Scientist: The target is 5-formyltetrahydrofolate cyclo-ligase from a Rhodothermaceae bacterium: MVPNKSTLRSRCRAARRSLTGEEYRSECRRIVARAASLPQLLEARTVLSYWPKIEAREIDIRPLNCWLRAQGYTVLLPIIEPYSKRPRMHWGSFDHEGSFVVNRWDISEPASRSNTPAEGIDLVVVPGLGFDLSGHRIGYGGGFYDTLFEHVDSFKLGMVIDDCLLENLPADPHDVPVNCIVTGSRTLYLDQQ

The starting design is a 63-residue minibinder: MARKKLTPKERRKRRRRARRSFLEWYFPDVSDESSKEDRDMLNLLKKELAELDAEEAEDKRKE

Folding the sequences together gives this model.
């Protein structure tokens, strides 16, 4: 009884749209507060985060990104390579909100790549439309994070609204689950230890 | 350059400092008019801060 990914994407998009503006902002605030309590985040030095598309109601992680930078963390943001048979991701430092370039997919990216190696990333914040209770993710279908996880073995933190935390989703045996999921009401550690 | 491993005490101290900083930064605007979920979250964070204060006071007595 596991719907296909296309059906689940549609349900999660609908769930996002059903929130009022204040409900969305409240859920984002609570998610950020829960994330800022995680030992893995607080003890990190270098975090690969993301810059949210607010109009798509991605979790608004911008306050967390700004706070991390103000505290002296290195905050990296994705840079997407446009000409690969496989999706490829690089990263650049987050300096200021206004220092972005817009790529061919209308996504804001840092202007230049960072020399930080993959081994230097302590934690990755992983966006997704939905997550299940095993840590698997439904994204927008680009595969960039799946490819990233072949090379980055950092603690992986997923963020999602309560209504898009799913019981199950179809998963490829090669998919790498996240280690922890935070919603507005829950923190779920998913490491098998 | 290999990064230095933190001892358990150093990790706890770093977490305490970061949690204090986060509360000062992020939740000053939660009020009686905020949603129950927002108020409950702020109360939880304040309770954690008080627990960290108690741990810090206990660590000082053991010095």
């Amino acid at each position: 009884m596991v719907p296909n990914k296309s059906t689940l994407r549609s349900r999660c998009r609908a769930a996002r749209r059903s929130l009022t503006g204040e409900e969305y902002r409240s859920e984002c605030r609570r998610i950020v507060a829960r994330a800022a309590s995680l030992p893995q985040l607080l003890e990190a030095r270098t975090v690969l985060s993301y810059w949210p598309k607010i109009e798509a109601r991605e979790i608004d992680i911008r306050p967390l990104n700004c706070w991390l930078r103000a505290q002296g963390y290195t905050v990296l943001l994705p840079i997407i390579e446009p000409y690969s048979k496989r999706p490829r991701m690089h990263w650049g430092s987050f300096d200021h909100e206004g220092s972005f370039v817009v790529n061919r997919w209308d996504i804001s990216e840092p202007a230049s790549r960072s020399n930080t190696p993959a081994e230097g990333i302590d934690l990755v914040v992983v966006p997704g439309l939905g997550f299940d209770l095993s840590g698997h993710r439904i994204g927008y279908g680009g595969g960039f994070y799946d490819t990233l996880f072949e090379h980055v073995d950092s603690f992986k933190l997923g963020m999602v609204i309560d209504d898009c935390l799913l019981e199950n989703l179809p998963a490829d045996p090669h998919d790498v689950p996240v280690n922890c999921i935070v919603t507005g009401s829950r923190t779920l550690y998913l490491d098998q230890q | 350059m290999a990064r230095k491993k933190l001892t358990p005490k150093e990790r706890r101290k770093r977490r305490r400092r970061a949690r204090r900083s986060f509360l000062e930064w992020y939740f000053p605007d939660v009020s009686d008019e905020s949603s129950k979920e927002d108020r409950d979250m702020l109360n939880l964070l304040k309770k954690e801060l008080a627990e960290l204060d108690a741990e810090e006071a206990e660590d000082k007595r053991k010095e």

How does it sit?

Colleague: The binder's first helix lays Ala18, Phe22, Trp25 and Tyr26 across a largely nonpolar surface that includes target Val32, Ala33, Leu42 and Trp67. Binder arginines reach target Glu43 and Asp122, while the second helix meets target Arg29, Arg30 and Arg34. These structures, like every gain, loss or unchanged result, are computed rather than measured.

Scientist: With that as the template, what do the binder substitutions Ala18 to Leu and Phe27 to Tyr do?

Colleague: They are predicted to boost binding greatly, and this variant becomes the template. Ala18 touches target Leu42 and Trp67; leucine also reaches Gln71 and Tyr73. Tyr27 loses phenylalanine's contact with target Ala33. Better filling at position 18 seems plausible, but neither substitution is tested alone.

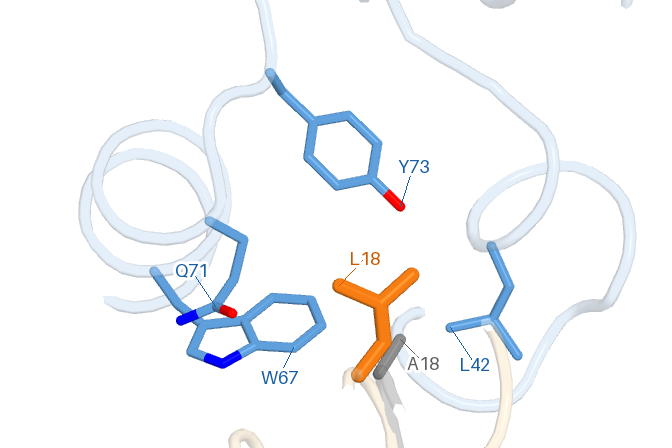
Binder Ala18 to Leu, with the old side chain gray, the new one orange, and target Leu42, Trp67, Gln71 and Tyr73 blue. Only one of the repeated predictions is pictured each time, with dashes for its possible hydrogen bonds; the text follows the consensus of the predictions, so the two can differ.

Scientist: What about Asp38 to Glu, in the second helix?

Colleague: That is predicted to be harmful, so Asp38 stays. Aspartate hydrogen-bonds to target Ser26 and forms salt bridges with Arg29 and Arg30. Glutamate retains only the Arg29 bridge and lies near the target's negative Glu22. The longer side chain probably positions the same charge less well.

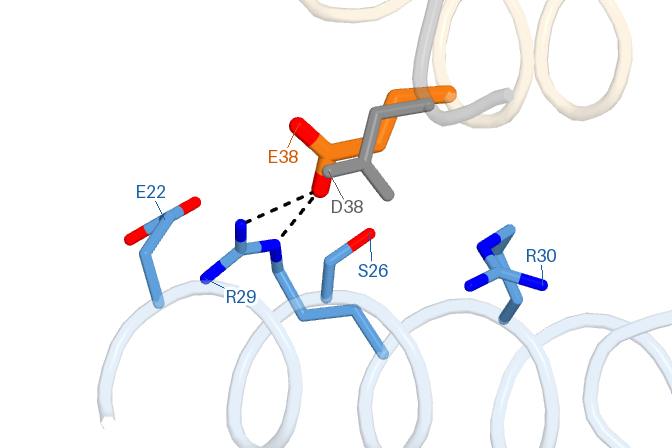
Binder Asp38 to Glu, with target Glu22, Ser26, Arg29 and Arg30.

Scientist: And Arg19 to Leu with Ser21 to His, in the first helix?

Colleague: This variant is predicted to bind much more weakly and is set aside. Arg19 bonds to the backbone of target Ala36 and rests against Ser37 and Leu42, whereas leucine here only grazes Trp67. His21 keeps serine's hydrogen bonds to target Trp67 and Gln71, but binder Trp25 comes off Trp67. The pair may disturb how the helix sits.

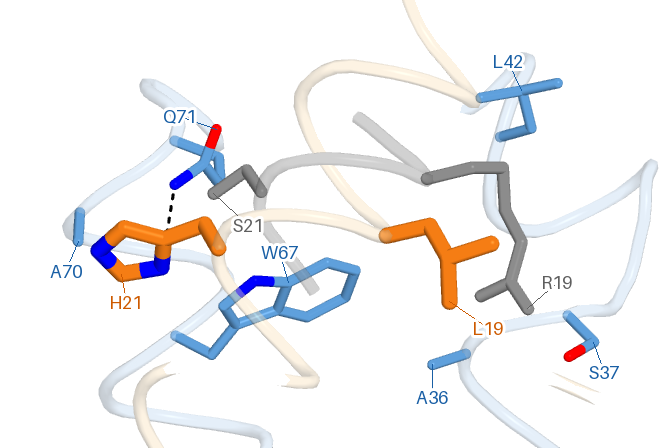
Binder Arg19 to Leu and Ser21 to His, with target Ala36, Ser37, Leu42, Trp67 and Gln71.

Scientist: How do Trp25 to Leu and Tyr26 to Val fare?

Colleague: They are predicted to diminish binding, so the template stands. Trp25 covers target Cys66 and Trp67, while leucine reaches only Trp67. Tyr26 lies against target Arg29 and Ala33, while valine just brushes Arg29. The smaller side chains apparently cannot span the surface that the rings cover.

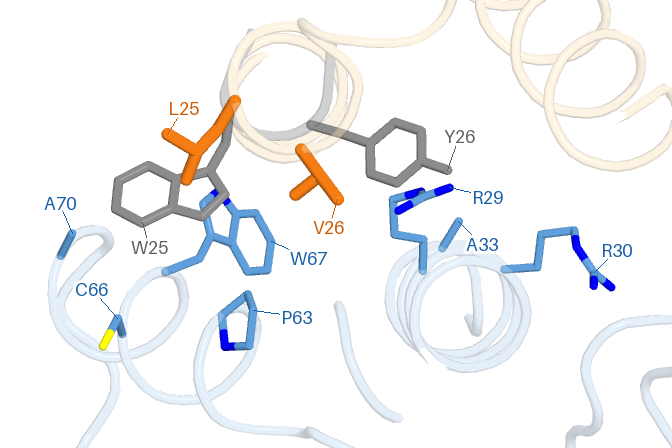
Binder Trp25 to Leu and Tyr26 to Val, with target Arg29, Ala33, Cys66 and Trp67.

Scientist: What happens with Ser21 to His and Tyr26 to Ala?

Colleague: Much weaker binding is predicted, and neither is kept. His21 bonds to target Trp67 but loses serine's bond to Gln71, and Ala26 has no lasting contact in place of tyrosine's packing. Either loss could contribute.

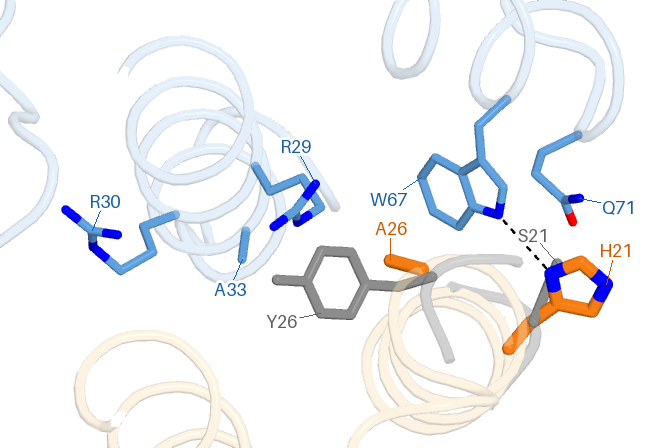
Binder Ser21 to His and Tyr26 to Ala, with target Arg29, Ala33, Trp67 and Gln71.

Scientist: And Arg19 to Ala with Phe22 to Leu?

Colleague: The pair is predicted to be very harmful and is dropped. In the template, Phe22 nestles among target Val32, Ala33, Ala36 and Trp67, close to Arg19's backbone bond. The variant cannot be placed reliably on the target, so losing that support is only a possible explanation.

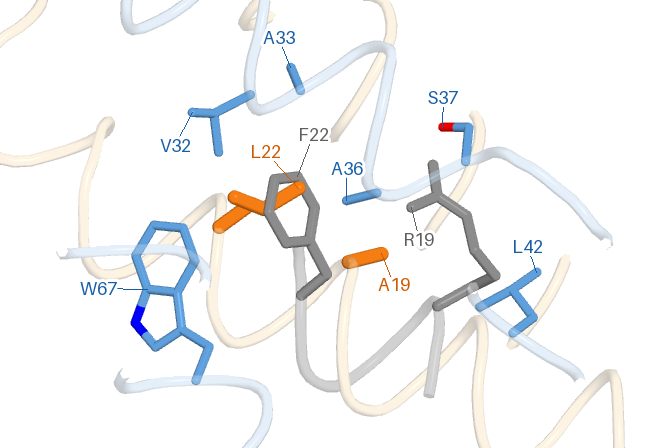
Binder Arg19 to Ala and Phe22 to Leu, with target Val32, Ala33, Ala36, Ser37 and Trp67.

Scientist: What about Arg19 to Lys with Val30 to Gln?

Colleague: Predicted binding falls sharply, leaving the template unchanged. Lysine preserves the charge of Arg19, and Val30, in the binder's loop, has no stable contact to lose. With the variant's position uncertain, the contacts do not explain this result.

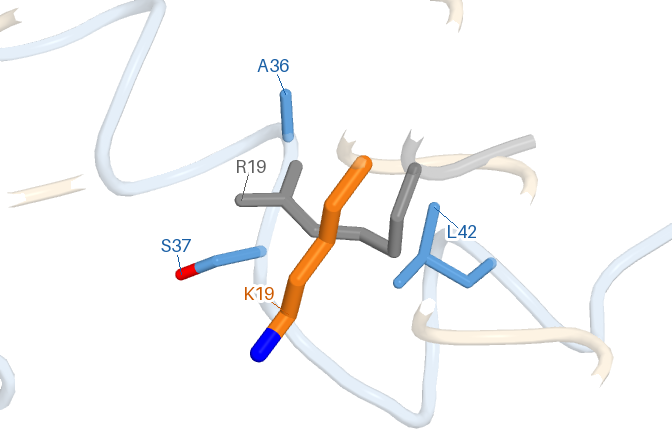
Binder Arg19 to Lys, with target Ala36, Ser37 and Leu42.

Scientist: How about Leu18 to Ala with Glu37 to Gln?

Colleague: That variant is predicted to bind far more weakly and is not kept. Ala18 holds onto target Trp67 but gives up Leu42, Gln71 and Tyr73. Gln37 touches target Arg30 as glutamate does, though without a complementary charge. This fits a need for bulk at position 18, without isolating it.

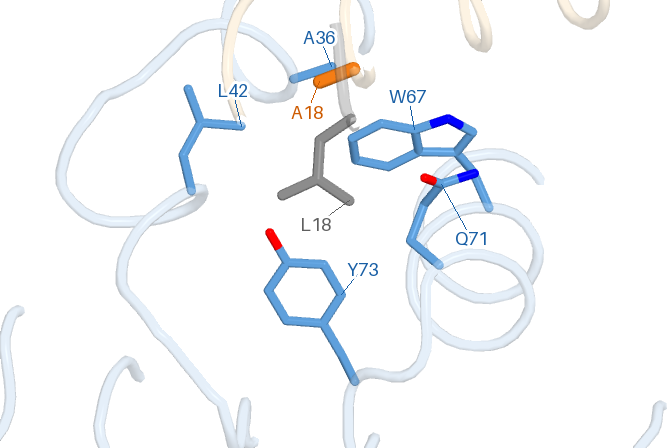
Binder Leu18 to Ala, with target Leu42, Trp67, Gln71 and Tyr73.

Scientist: What do Arg15 to Val and Phe22 to Val do?

Colleague: They are predicted to diminish binding greatly, so both are discarded. The template's Arg15 leans on target Leu42 and its Phe22 fills the nonpolar patch, but no dependable arrangement emerges for the variant. Valine is short and a poor helix former, so both packing and helix stability may suffer.

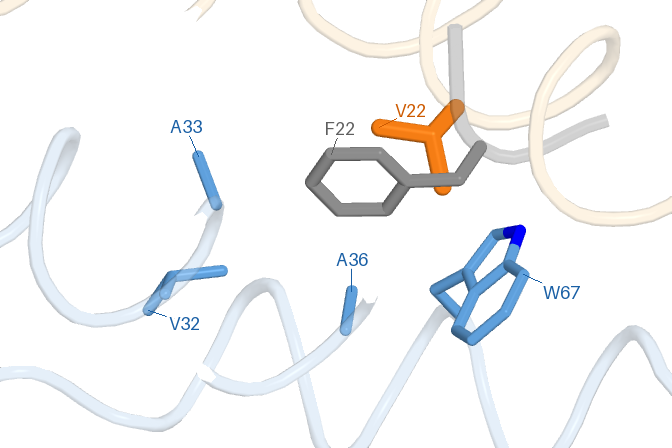
Binder Phe22 to Val, with the variant laid onto the template's pose beside target Val32, Ala33, Ala36 and Trp67.

Scientist: And Arg15 to Glu with Ser21 to His?

Colleague: Together they are predicted to be harmless, though no improvement, so the template stays. Glu15 still touches target Leu42, despite the like charge of Glu43 nearby. His21 keeps the bonds to target Trp67 and Gln71. Binder Trp25 leaves Trp67, but binder Tyr26 moves against it, perhaps compensating. Histidine can thus be tolerated in some company.

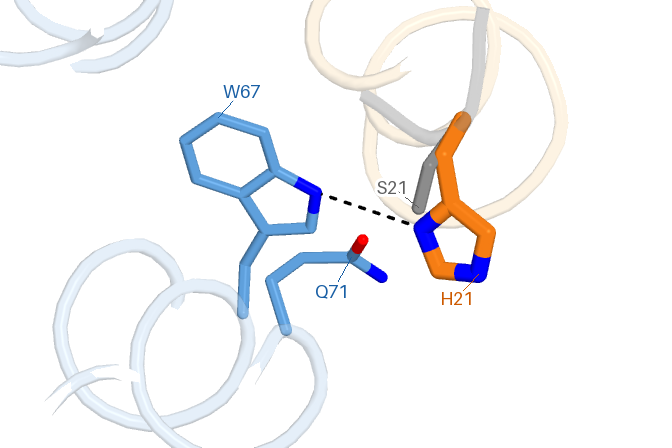
Binder Ser21 to His, with target Trp67 and Gln71.

Scientist: What about Arg19 to Leu alone?

Colleague: This variant is predicted to bind more tightly and becomes the template. Leucine keeps contact with target Ser37 but gives up Leu42 and the Ala36 backbone bond. Meanwhile binder Arg11 and Arg15 gain packing against target Glu43, and Arg15 against Pro39, so the helix may settle better. The earlier loss with Leu19 and His21 therefore seems to reflect histidine or the combination.

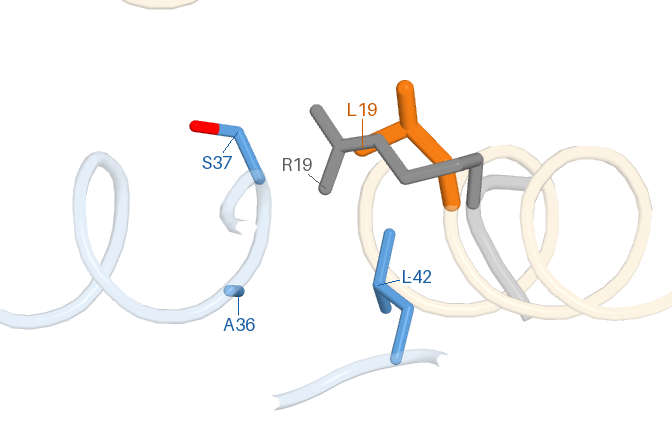
Binder Arg19 to Leu, with target Ala36, Ser37 and Leu42.

Scientist: How do Ser21 to His and Phe22 to Tyr fare on that template?

Colleague: They are predicted to be very harmful, and neither carries forward. The variant has no trustworthy placement to compare with Ser21's hydrogen bonds and Phe22's packing. Tyrosine's hydroxyl may be unwelcome among target Val32, Ala33 and Ala36, but histidine could also be responsible.

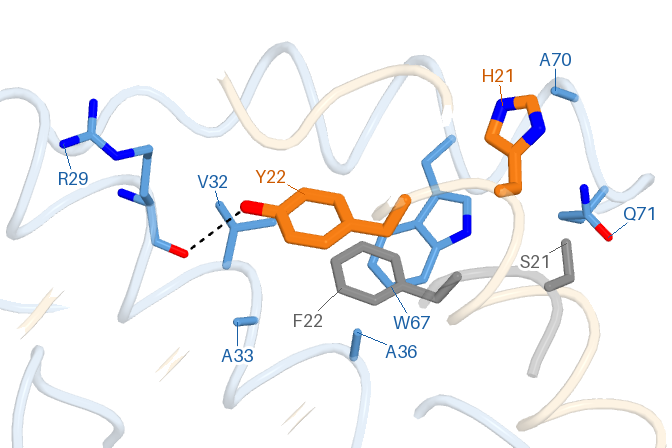
Binder Ser21 to His and Phe22 to Tyr, with target Val32, Ala33, Ala36, Trp67 and Gln71.

Scientist: What about Arg3 to Lys with Arg14 to Asp?

Colleague: Weaker binding is predicted, so both arginines stay. Arg3, in the binder's opening loop, touches target Arg45 and pairs with Asp122; lysine merely skims Gly72. On the first helix, Asp14 replaces a like-charge encounter with target Arg45 by a salt bridge, but loses arginine's bonds to the backbone of Leu42 and Ala44. The new bridge apparently cannot repay the combined losses.

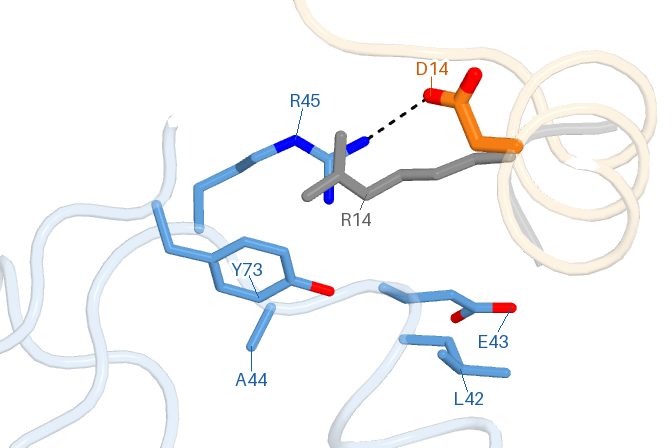
Binder Arg14 to Asp, with target Leu42, Ala44 and Arg45.

Scientist: And Ser21 to His with Tyr26 to Ala, now that Leu19 is present?

Colleague: The pair is again predicted to diminish binding greatly and is dropped. This time His21 keeps the bonds to both target Trp67 and Gln71, while Ala26 loses tyrosine's packing against target Arg29 and Val32. The missing ring is a plausible cause, though histidine's share remains unresolved.

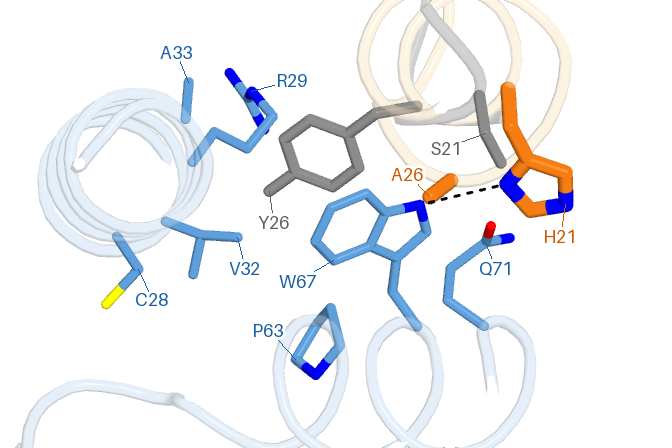
Binder Ser21 to His and Tyr26 to Ala, with target Arg29, Val32, Trp67 and Gln71.

Scientist: What does Leu44 to Glu do, in the second helix?

Colleague: It is predicted to leave binding about the same, so Leu44 stays. Leucine hardly reaches target Arg34, whereas glutamate forms a salt bridge with it. The cost of taking those charges out of water may offset their attraction.

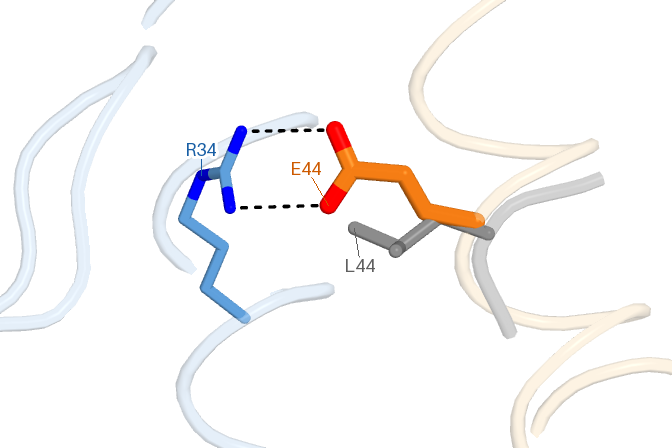
Binder Leu44 to Glu, with target Arg34.

Scientist: Which design comes out best overall?

Colleague: The one carrying Ala18 to Leu, Arg19 to Leu and Phe27 to Tyr. It is predicted to bind far more tightly than the start, with a confidently modelled interface.

Its sequence is: MARKKLTPKERRKRRRRLLRSFLEWYYPDVSDESSKEDRDMLNLLKKELAELDAEEAEDKRKE

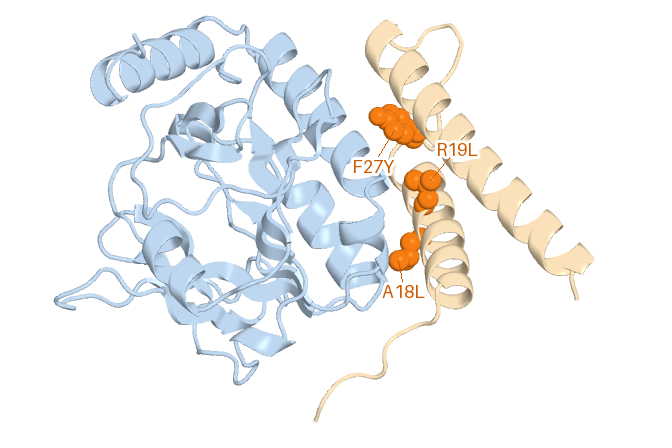
The final complex, with the target pale blue, the binder pale orange, and the substituted Leu18, Leu19 and Tyr27 as orange spheres.

Scientist: So what does this target want from a binder?

Colleague: The predictions favor a helix presenting substantial nonpolar side chains to the surface around target Val32, Leu42 and Trp67: leucine at binder position 18, phenylalanine at 22, and aromatic rings at 25 and 26. Those preferences rest on paired substitutions, whereas leucine at 19, beside target Ser37, is predicted to be helpful alone.

Around that core, they favor well-placed polar groups: binder Ser21 bonding to target Trp67 and Gln71, binder Arg3 and Arg14 reaching target Asp122 and the backbone of Leu42 and Ala44, and the short binder Asp38 facing target Arg29. They argue against shrinking the core side chains or lengthening Asp38, and for caution with tyrosine at 22 or histidine at 21, especially alongside Leu19. An added salt bridge, as at binder position 44, need not improve predicted binding.